Tuning a nanobody against a plant glucan endo-1,3-beta-D-glucosidase

Target, glucan endo-1,3-beta-D-glucosidase from a flowering plant, possibly a single domain: MKGLLGFLKDTGSPFMVNLYPFFANQSDPRAETLAFCLFQPNSGRLDSGTQINYMNMFDAQVDAVRSALNAMDSKDVEIVVAETGWAYKGDTDEVGASIENAKAYNANLIAHLRSMVGTPLMPGKSVDTYLFALYDEDLKPGKGSERAFGLFNPYLTMTYDDGLSMSSQVRT

Starting nanobody, numbered sequentially along the chain like the target: QVQLVESGGGLVQVGGSLRLSCVVSGSIFSFFSIGWYRQAPGKRREMVADIVLEQLILYAGSVKGRFTISRDNAKKTSYLQMNNVKPEDTGVYYCRLSFFDDYWGQGTQVTVSS

The predicted pose of the binder on its target:
Amino acid sequence: MKGLLGFLKDTGSPFMVNLYPFFANQSDPRAETLAFCLFQPNSGRLDSGTQINYMNMFDAQVDAVRSALNAMDSKDVEIVVAETGWAYKGDTDEVGASIENAKAYNANLIAHLRSMVGTPLMPGKSVDTYLFALYDEDLKPGKGSERAFGLFNPYLTMTYDDGLSMSSQVRT
Amino acid sequence: QVQLVESGGGLVQVGGSLRLSCVVSGSIFSFFSIGWYRQAPGKRREMVADIVLEQLILYAGSVKGRFTISRDNAKKTSYLQMNNVKPEDTGVYYCRLSFFDDYWGQGTQVTVSS
């Protein structure tokens, strides 16, 4: 237990995770699950152990990690969501993959993170988050347009790196 | 209804190997955290290994380097590969789904003999 977590504590380094509400929707593709994943109005889901009613899947996934770290006496280890996103197109025509849903996820996640509400277990400060977003090819205007790949808005994470040359749509 | 069913327990010689399986059935909202716990006679149940969101893998110090936890999401199954087992590994092994609700399996006995 002390190996990696002890190192992170001693150095002040965060624990990094990739969280994809998109895949949780794949496992239980009801309309209410989709709304929960897309930060849209829903009835919430109660964690009976804490009596916390979660209103979105992102917070629930972050807090699952927070809860595990707390159980390992690692309350001071910071969490960074190194990768999250929503597929705009799937290999099969399965529930949830669409441009509309990817836009909704990205926009609502960004708004959530900018609100600094945090998660139920970590209120008052948003978890630093890197958003992985791919847009439809049909939305790519001619040359000069930008296309985000994975770090669409890294300043939402408060760890944003100035080295954004992540879109090079195109020189033809 | 969610059910967790462990299998693969039994008698194993010191230094040997054993693979435990935990199959999750029923309607679950997410496969957040699945882990393995064990309880030796007269002792409290202790964590052996845990996978959280496929990203955080934790091991008890006593099993690190000898045991490997894994999961197969398509089969809703977690595995615990136990290598180089020791007498101290004897106990009932339970799988657990945690966060949101706590779900426990019935347990499977592992007995390490010389």
């Amino acid at each position: 237990m002390k190996g990696l977590l002890g190192f992170l504590k001693d150095t002040g380094s965060p624990f990094m995770v990739n969280l994809y509400p998109f895949f949780a929707n794949q496992s239980d593709p009801r309309a209410e699950t989709l709304a929960f994943c897309l930060f849209q109005p829903n009835s919430g889901r109660l964690d009976s152990g804490t009596q916390i009613n979660y209103m979105n899947m992102f917070d629930a996934q972050v807090d699952a990690v927070r809860s595990a770290l707390n159980a390992m006496d690692s309350k001071d280890v910071e969490i960074v969501v190194a990768e999250t996103g929503w597929a705009y197109k799937g290999d099969t025509d399965e529930v949830g993959a669409s441009i509309e849903n990817a836009k909704a996820y990205n926009a609502n996640l960004i708004a959530h993170l900018r609100s600094m509400v945090g998660t139920p277990l970590m209120p008052g400060k948003s978890v630093d988050t890197y958003l992985f977003a791919l847009y439809d090819e049909d939305l790519k205007p001619g040359k000069g347009s930008e296309r985000a790949f994975g770090l669409f808005n890294p300043y939402l994470t408060m760890t944003y790196d100035d080295g954004l040359s992540m879109s090079s749509q195109v020189r033809t | 209804q969610v059910q967790l069913v462990e299998s693969g327990g039994g008698l194993v010689q010191v230094g040997g190997s054993l693979r435990l399986s935990c199959v999750v059935s029923g309607s679950i909202f997410s496969f957040f955290s699945i882990g393995w716990y064990r309880q030796a006679p007269g002792k409290r149940r202790e964590m052996v290994a845990d996978i959280v969101l496929e990203q955080l893998i934790l091991y008890a110090g006593s099993v690190k380097g000898r045991f490997t936890i894994s999961r197969d999401n398509a089969k809703k199954t977690s595995y615990l590969q136990m290598n180089n087992v020791k007498p101290e590994d004897t106990g009932v092994y339970y799988c657990r789904l945690s966060f949101f609700d706590d779900y426990w399996g019935q347990g499977t006995q592992v007995t390490v003999s010389s």

All structures and binding outcomes here are computational estimates, and none has been measured.

The first candidate makes two swaps in the nanobody's CDR1 loop, I28->F + S30->F. The old residues have no assignable contacts, because the starting design cannot be placed reliably on the target. The pair is predicted to boost binding and becomes the best design so far. F30 now rests against the target's M57, while F28 grazes its D28 and R30. A ring meeting methionine offers nonpolar contact that serine cannot, though either swap could be responsible.

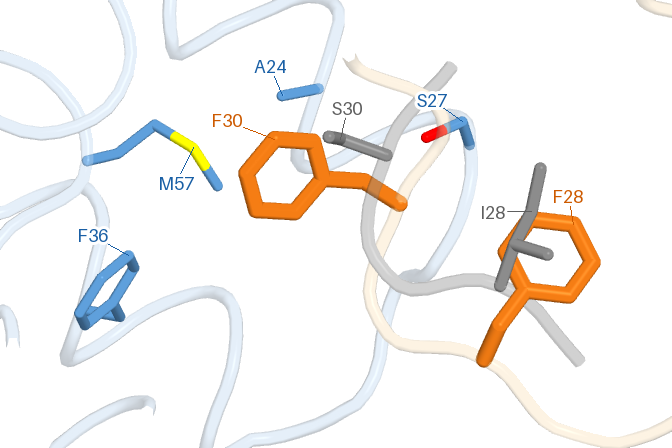
I28->F + S30->F near target A24, S27, F36 and M57, with old side chains gray, new ones orange and target residues blue. These views use one predicted model apiece and draw its polar contacts as dashes; the text counts only contacts that most of the models share.

Next comes F32->Y + L53->Y. In CDR1, F32 lies against the target's helical M57, A60, Q61 and A64, and in CDR2, L53 also meets Q61. Predicted binding is sharply reduced, and the pair is dropped. No reliable placement emerges, perhaps because this largely nonpolar surface has little room for added hydroxyl groups.

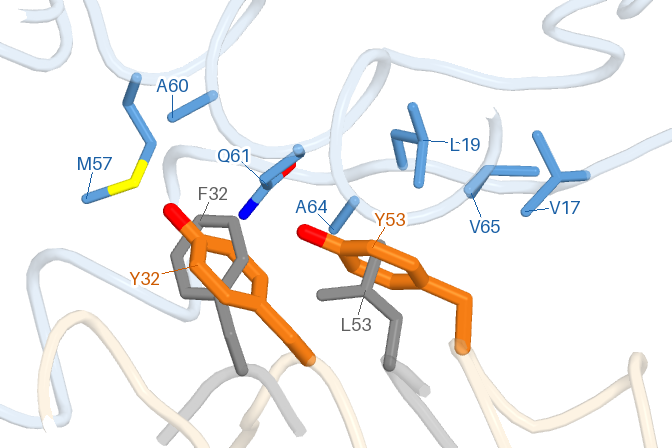
F32->Y + L53->Y beside target L19, M57, Q61 and A64.

F99->Y + F100->T alters CDR3. F99 touches target D47, Y54, A60, D63 and A64, while F100 touches F36, R45, D47, Y54 and A60 and hydrogen-bonds through its backbone to S48. This candidate is predicted to bind far more weakly and is discarded. Its position becomes uncertain. Threonine probably cannot fill the ring's space, although the tyrosine may also contribute.

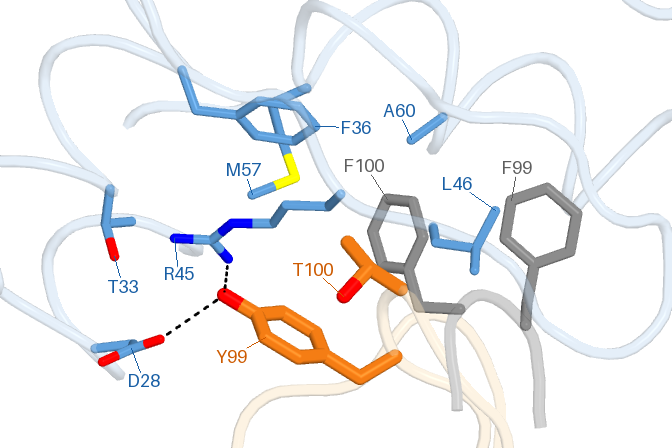
F99->Y + F100->T near target F36, R45, L46 and A60.

F32->A + Q55->S shortens two side chains. F32 covers the target helix around Q61, and Q55 in CDR2 contacts target V17 and N18, hydrogen-bonding to the latter's backbone. The swaps are predicted to diminish binding and are not kept. No dependable complex is modelled. Alanine may leave a gap against the helix, and serine may fall short of the hydrogen bond.

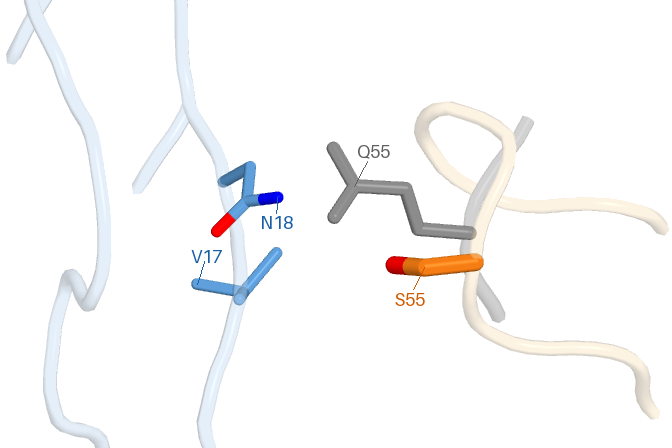
Q55->S beside target V17 and N18.

In F32->L + L58->F, the first swap again replaces the ring on target M57, A60, Q61 and A64, and the second replaces a CDR2 leucine touching A68 and M72. The modelled interface improves, making this the best design so far. The nanobody repositions, with L32 retaining all but M57 and F58 adding target F15. Its F30, L56 and F100 gain target S27, V17 and L46 respectively, while its Q55 loosens and its L56 leaves L69. The larger ring plausibly fills a hydrophobic patch better, but the swaps share the credit.

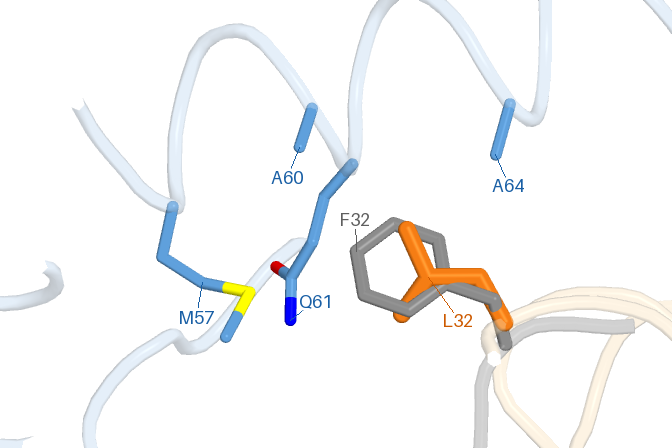
F32->L against target M57, A60, Q61 and A64.

L56->F + F99->N changes a CDR2 leucine on target V17 and the CDR3 ring on D47, Y54, D63, A64 and S67. Predicted binding is reduced, so neither swap stays. In an altered orientation, F56 adds target F15, but N99 holds nothing consistently, and contacts with A60, M72 and L46 are lost elsewhere. Giving up the broad CDR3 ring probably outweighs the local gain.

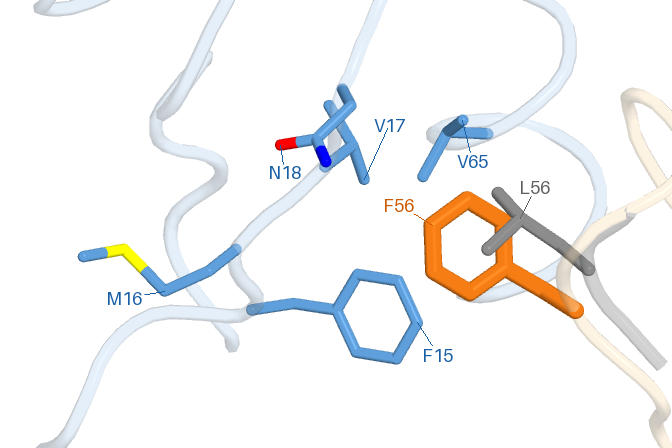
L56->F near target F15, V17 and V65.

With I34->L + Q55->S, the outgoing CDR1 isoleucine has no persistent target contact, and the glutamine now only brushes target N18. The candidate is predicted to bind more tightly and becomes the best design so far. Neither new residue touches the target steadily, yet the nanobody's L32 and F100 both gain target M57. The effect may be indirect, through loop positioning, as local contacts do not explain it. Q55->S is evidently tolerated in this setting.

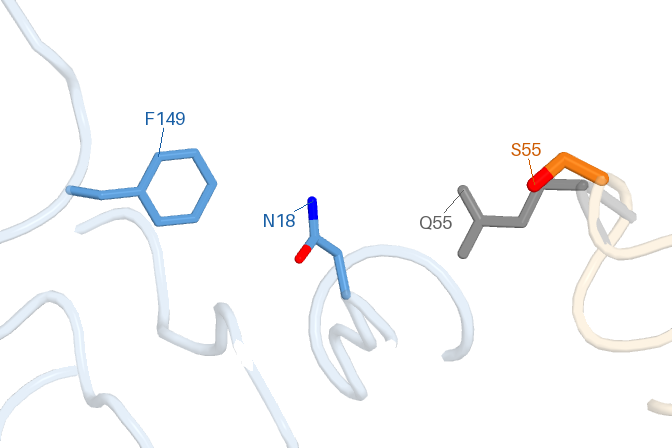
Q55->S with target N18 and F149.

F28->L + L32->I replaces a ring lying on target R30 and the leucine spanning M57, A60, Q61 and A64. The modelled interface deteriorates badly, and the pair is rejected. As the nanobody moves, L28 only skims target D28 and I32 keeps just A64. The nanobody's F30 loses target D28 and M57, despite some new CDR3 contacts. Isoleucine branches closer to the backbone than leucine, so it may fit the helix poorly despite similar chemistry.

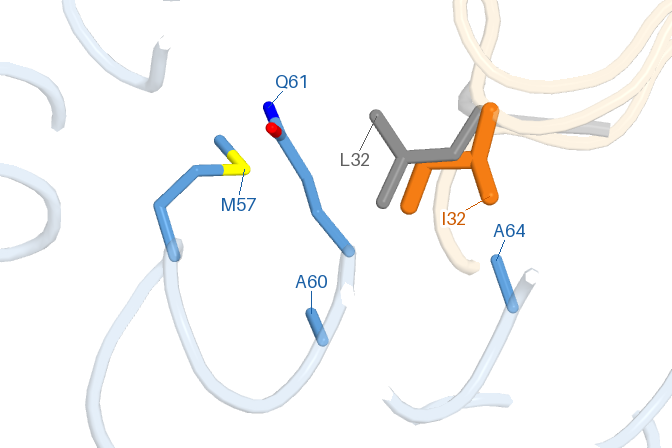
L32->I beside target M57, A60, Q61 and A64.

F100->R + D101->Y returns to CDR3. F100 sits among target F36, R45, L46, Y54, M57 and A60, and D101 forms a backbone-to-backbone hydrogen bond with L46. A large drop in binding is predicted, and both swaps are abandoned. The candidate cannot be docked convincingly. Arginine would put a charge in a mostly hydrophobic site next to the target's own positive R45, a likely penalty.

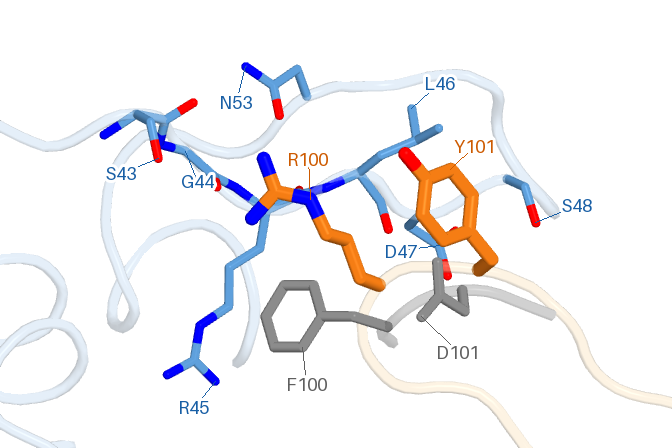
F100->R + D101->Y overlaid on the earlier design's pose, near target R45, L46, D47 and S48.

V52->I + E54->H changes CDR2, where the valine meets target A64 and V65 and the glutamate lightly contacts S27. Predicted binding is greatly reduced, and the best design so far stands. I52 trades V65 for A68, and H54 finds no lasting partner. The nanobody's F28 leaves target R30, and its D101 loses the bond to L46, though F100 gains one to S48. The extra bulk at 52 may displace the nanobody along the helix.

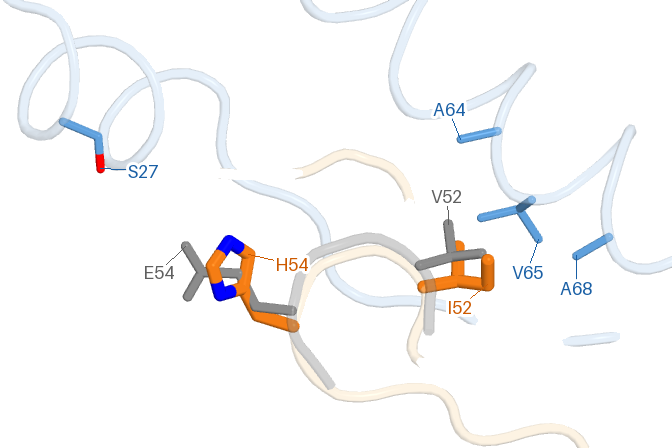
V52->I + E54->H near target S27, A64, V65 and A68.

E54->A + L56->F replaces that same glutamate by target S27 and the leucine on V17. The pair is predicted to diminish binding severely and is set aside. No trustworthy arrangement is found, and the modest contacts being replaced do not explain so large an effect.

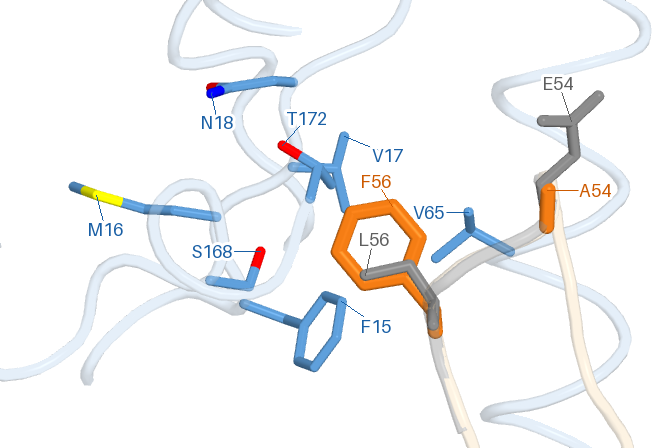
E54->A + L56->F near target F15, V17, N18 and V65.

Y59->R + F99->N pairs a CDR2 residue that brushes target M72 with the ring on D47, Y54, D63, A64 and S67, whose backbone also bonds to D47. The candidate is predicted to bind much more weakly and is not retained. R59 still brushes M72, but N99 again disengages, and the displaced nanobody's L32 loses target M57, A60 and A64. The repeated pattern suggests that the ring at 99 helps seat CDR1 too.

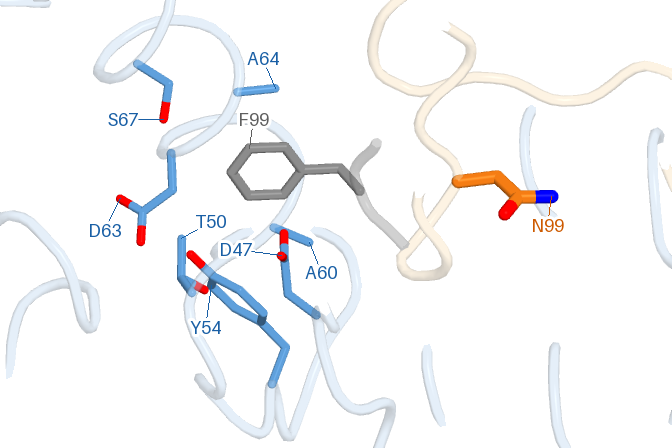
F99->N among target D47, Y54, D63, A64 and S67.

F28->W + L53->F enlarges the ring on target R30 and the leucine nestled among L19, Q61 and V65. Predicted binding falls steeply, so the swaps are dropped. The model settles on no clear placement. Both aromatic replacements at 53 have had this result, hinting at limited room, although each came with another swap.

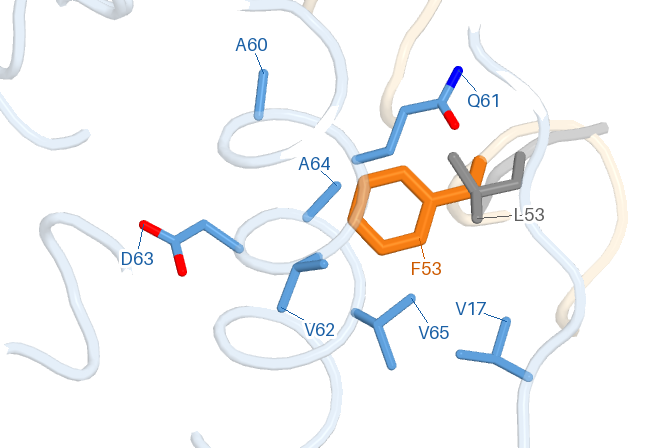
L53->F overlaid on the earlier design's pose, near target V17, Q61 and V65.

D50->G + F58->V trims a CDR2 aspartate that grazes target A68 and the ring spanning F15, A68, L69 and M72. The modelled interface deteriorates greatly, and the candidate is discarded. G50 has no stable contact and V58 reaches only M72. CDR3 gains a little, but CDR1 loses contacts with target R30, S27 and M57. Valine is hydrophobic but probably too short to bridge this patch.

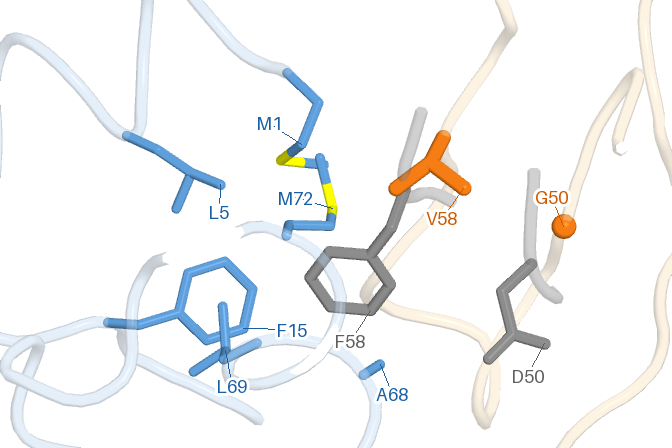
D50->G + F58->V near target F15, A68, L69 and M72.

F99->L + D101->I replaces the ring by target Y54 and A64 and the aspartate whose backbone bonds to L46. These swaps are predicted to diminish binding markedly and are not carried forward. The docking becomes unreliable. Leucine lacks the ring's flat face, and isoleucine could disturb the loop shape that the backbone bond requires.

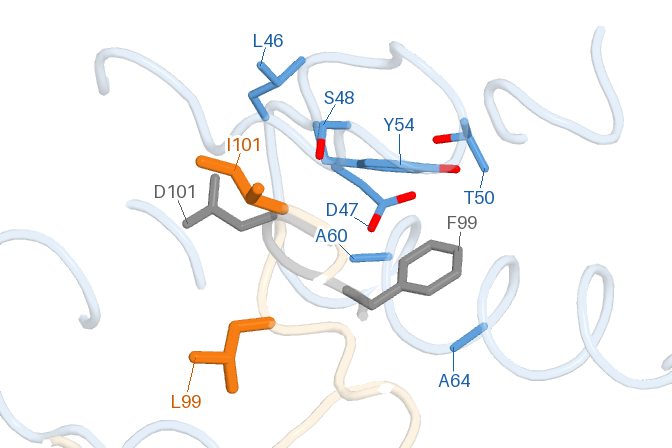
F99->L + D101->I overlaid on the earlier design's pose, near target L46, D47, Y54 and A64.

L32->Q + F99->L changes two residues that share target A64, one extending toward M57 and the other toward D47 and Y54. Predicted binding is much reduced, and the best design so far is unchanged. Q32 loses steady contact and L99 keeps only A64. CDR1 is reseated, with its F29 and F31 gaining contacts as F28 and F30 lose some. Polar glutamine likely suits the helix's alanines poorly, and leucine covers less than the ring.

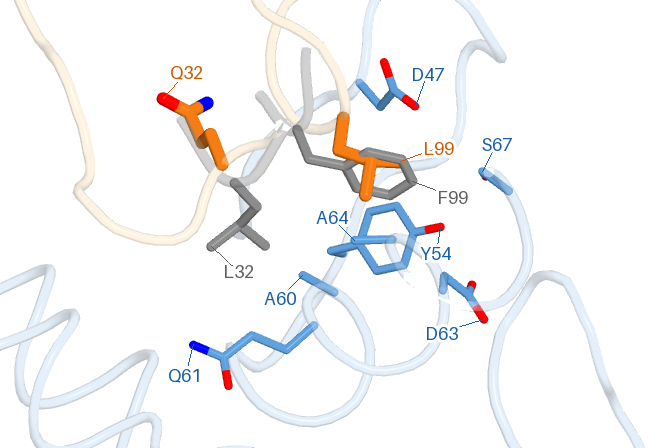
L32->Q + F99->L near target D47, Y54, Q61 and A64.

In R96->Q + F99->W, the outgoing CDR3 arginine just reaches target G49, and the phenylalanine lies between the D47 strand and the A64 helix. Far weaker binding is predicted, and the pair is rejected. No credible complex results. Tryptophan may be too wide, or the arginine may help shape the loop.

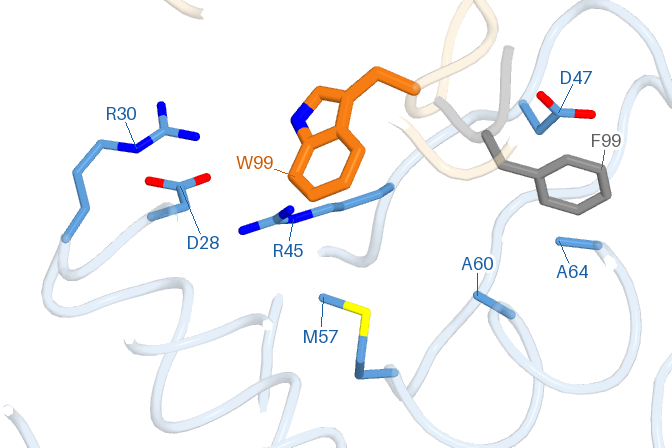
F99->W overlaid on the earlier design's pose, near target R45, D47, M57 and A64.

F30->L + F58->H replaces the CDR1 ring on target A24, S27, D28 and M57 and the CDR2 ring on F15, A68, L69 and M72. Predicted binding is strongly reduced, and neither swap is kept. L30 only skims S27, and H58 holds only M72. The nanobody moves, bringing its L56 onto target A68 and L69 while other contacts with R30, M57 and M72 disappear. Smaller leucine and more polar histidine probably cover these surfaces less well.

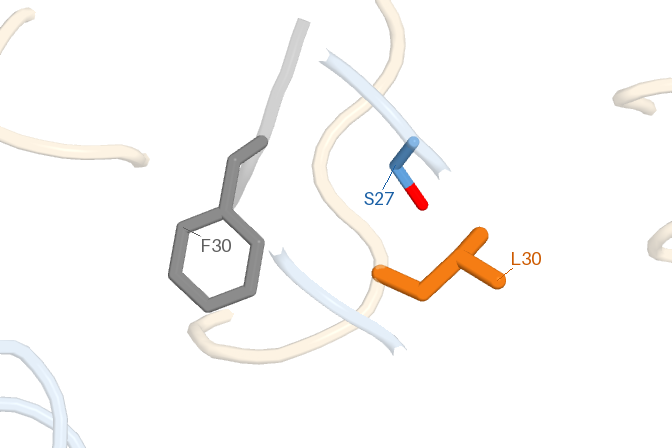
F30->L beside target S27, with the old nanobody overlaid on the new pose.

The best design overall carries I28->F + S30->F + F32->L + I34->L + Q55->S + L58->F. It is predicted to bind far more tightly than the start, with a confidently modelled interface.

Final nanobody: QVQLVESGGGLVQVGGSLRLSCVVSGSFFFFLSLGWYRQAPGKRREMVADIVLESLIFYAGSVKGRFTISRDNAKKTSYLQMNNVKPEDTGVYYCRLSFFDDYWGQGTQVTVSS

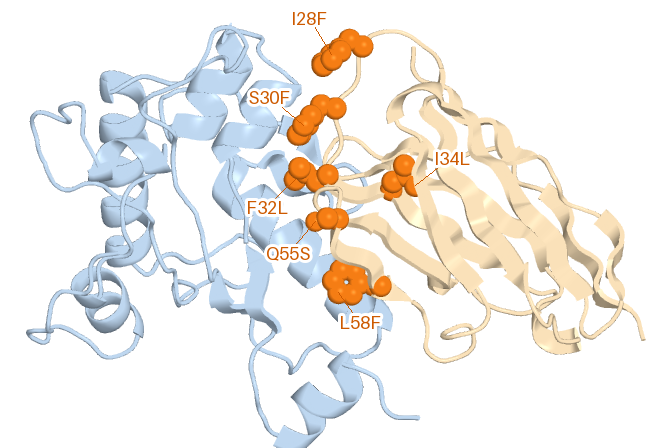
The whole final complex, with the target pale blue, the nanobody pale orange and side chains that differ from the start as orange spheres.

The predictions favor close-fitting hydrophobic side chains along the target's helical face from M57 to M72. The nanobody's L32 covers target M57 to A64, its V52 and L53 flank V65, and its framework M47 meets A71 and M72. Phenylalanines spread outward from there: 28 on target R30, 30 between A24 and M57, 58 across F15, A68, L69 and M72, 99 between D47 and the helix, and 100 among F36, R45, Y54 and M57. The nanobody's L56 adds target V17, and the backbones of its F99, D101 and D102 hydrogen-bond to target D47, L46 and S48 respectively.

They disfavor smaller or more polar replacements for those rings, tryptophan at 28 or 99, a polar, tiny or beta-branched residue at 32, and extra bulk at 52, 53 or 56. Because every candidate combines swaps, these preferences are inferences, best supported at 32 and 99, where several replacements were compared.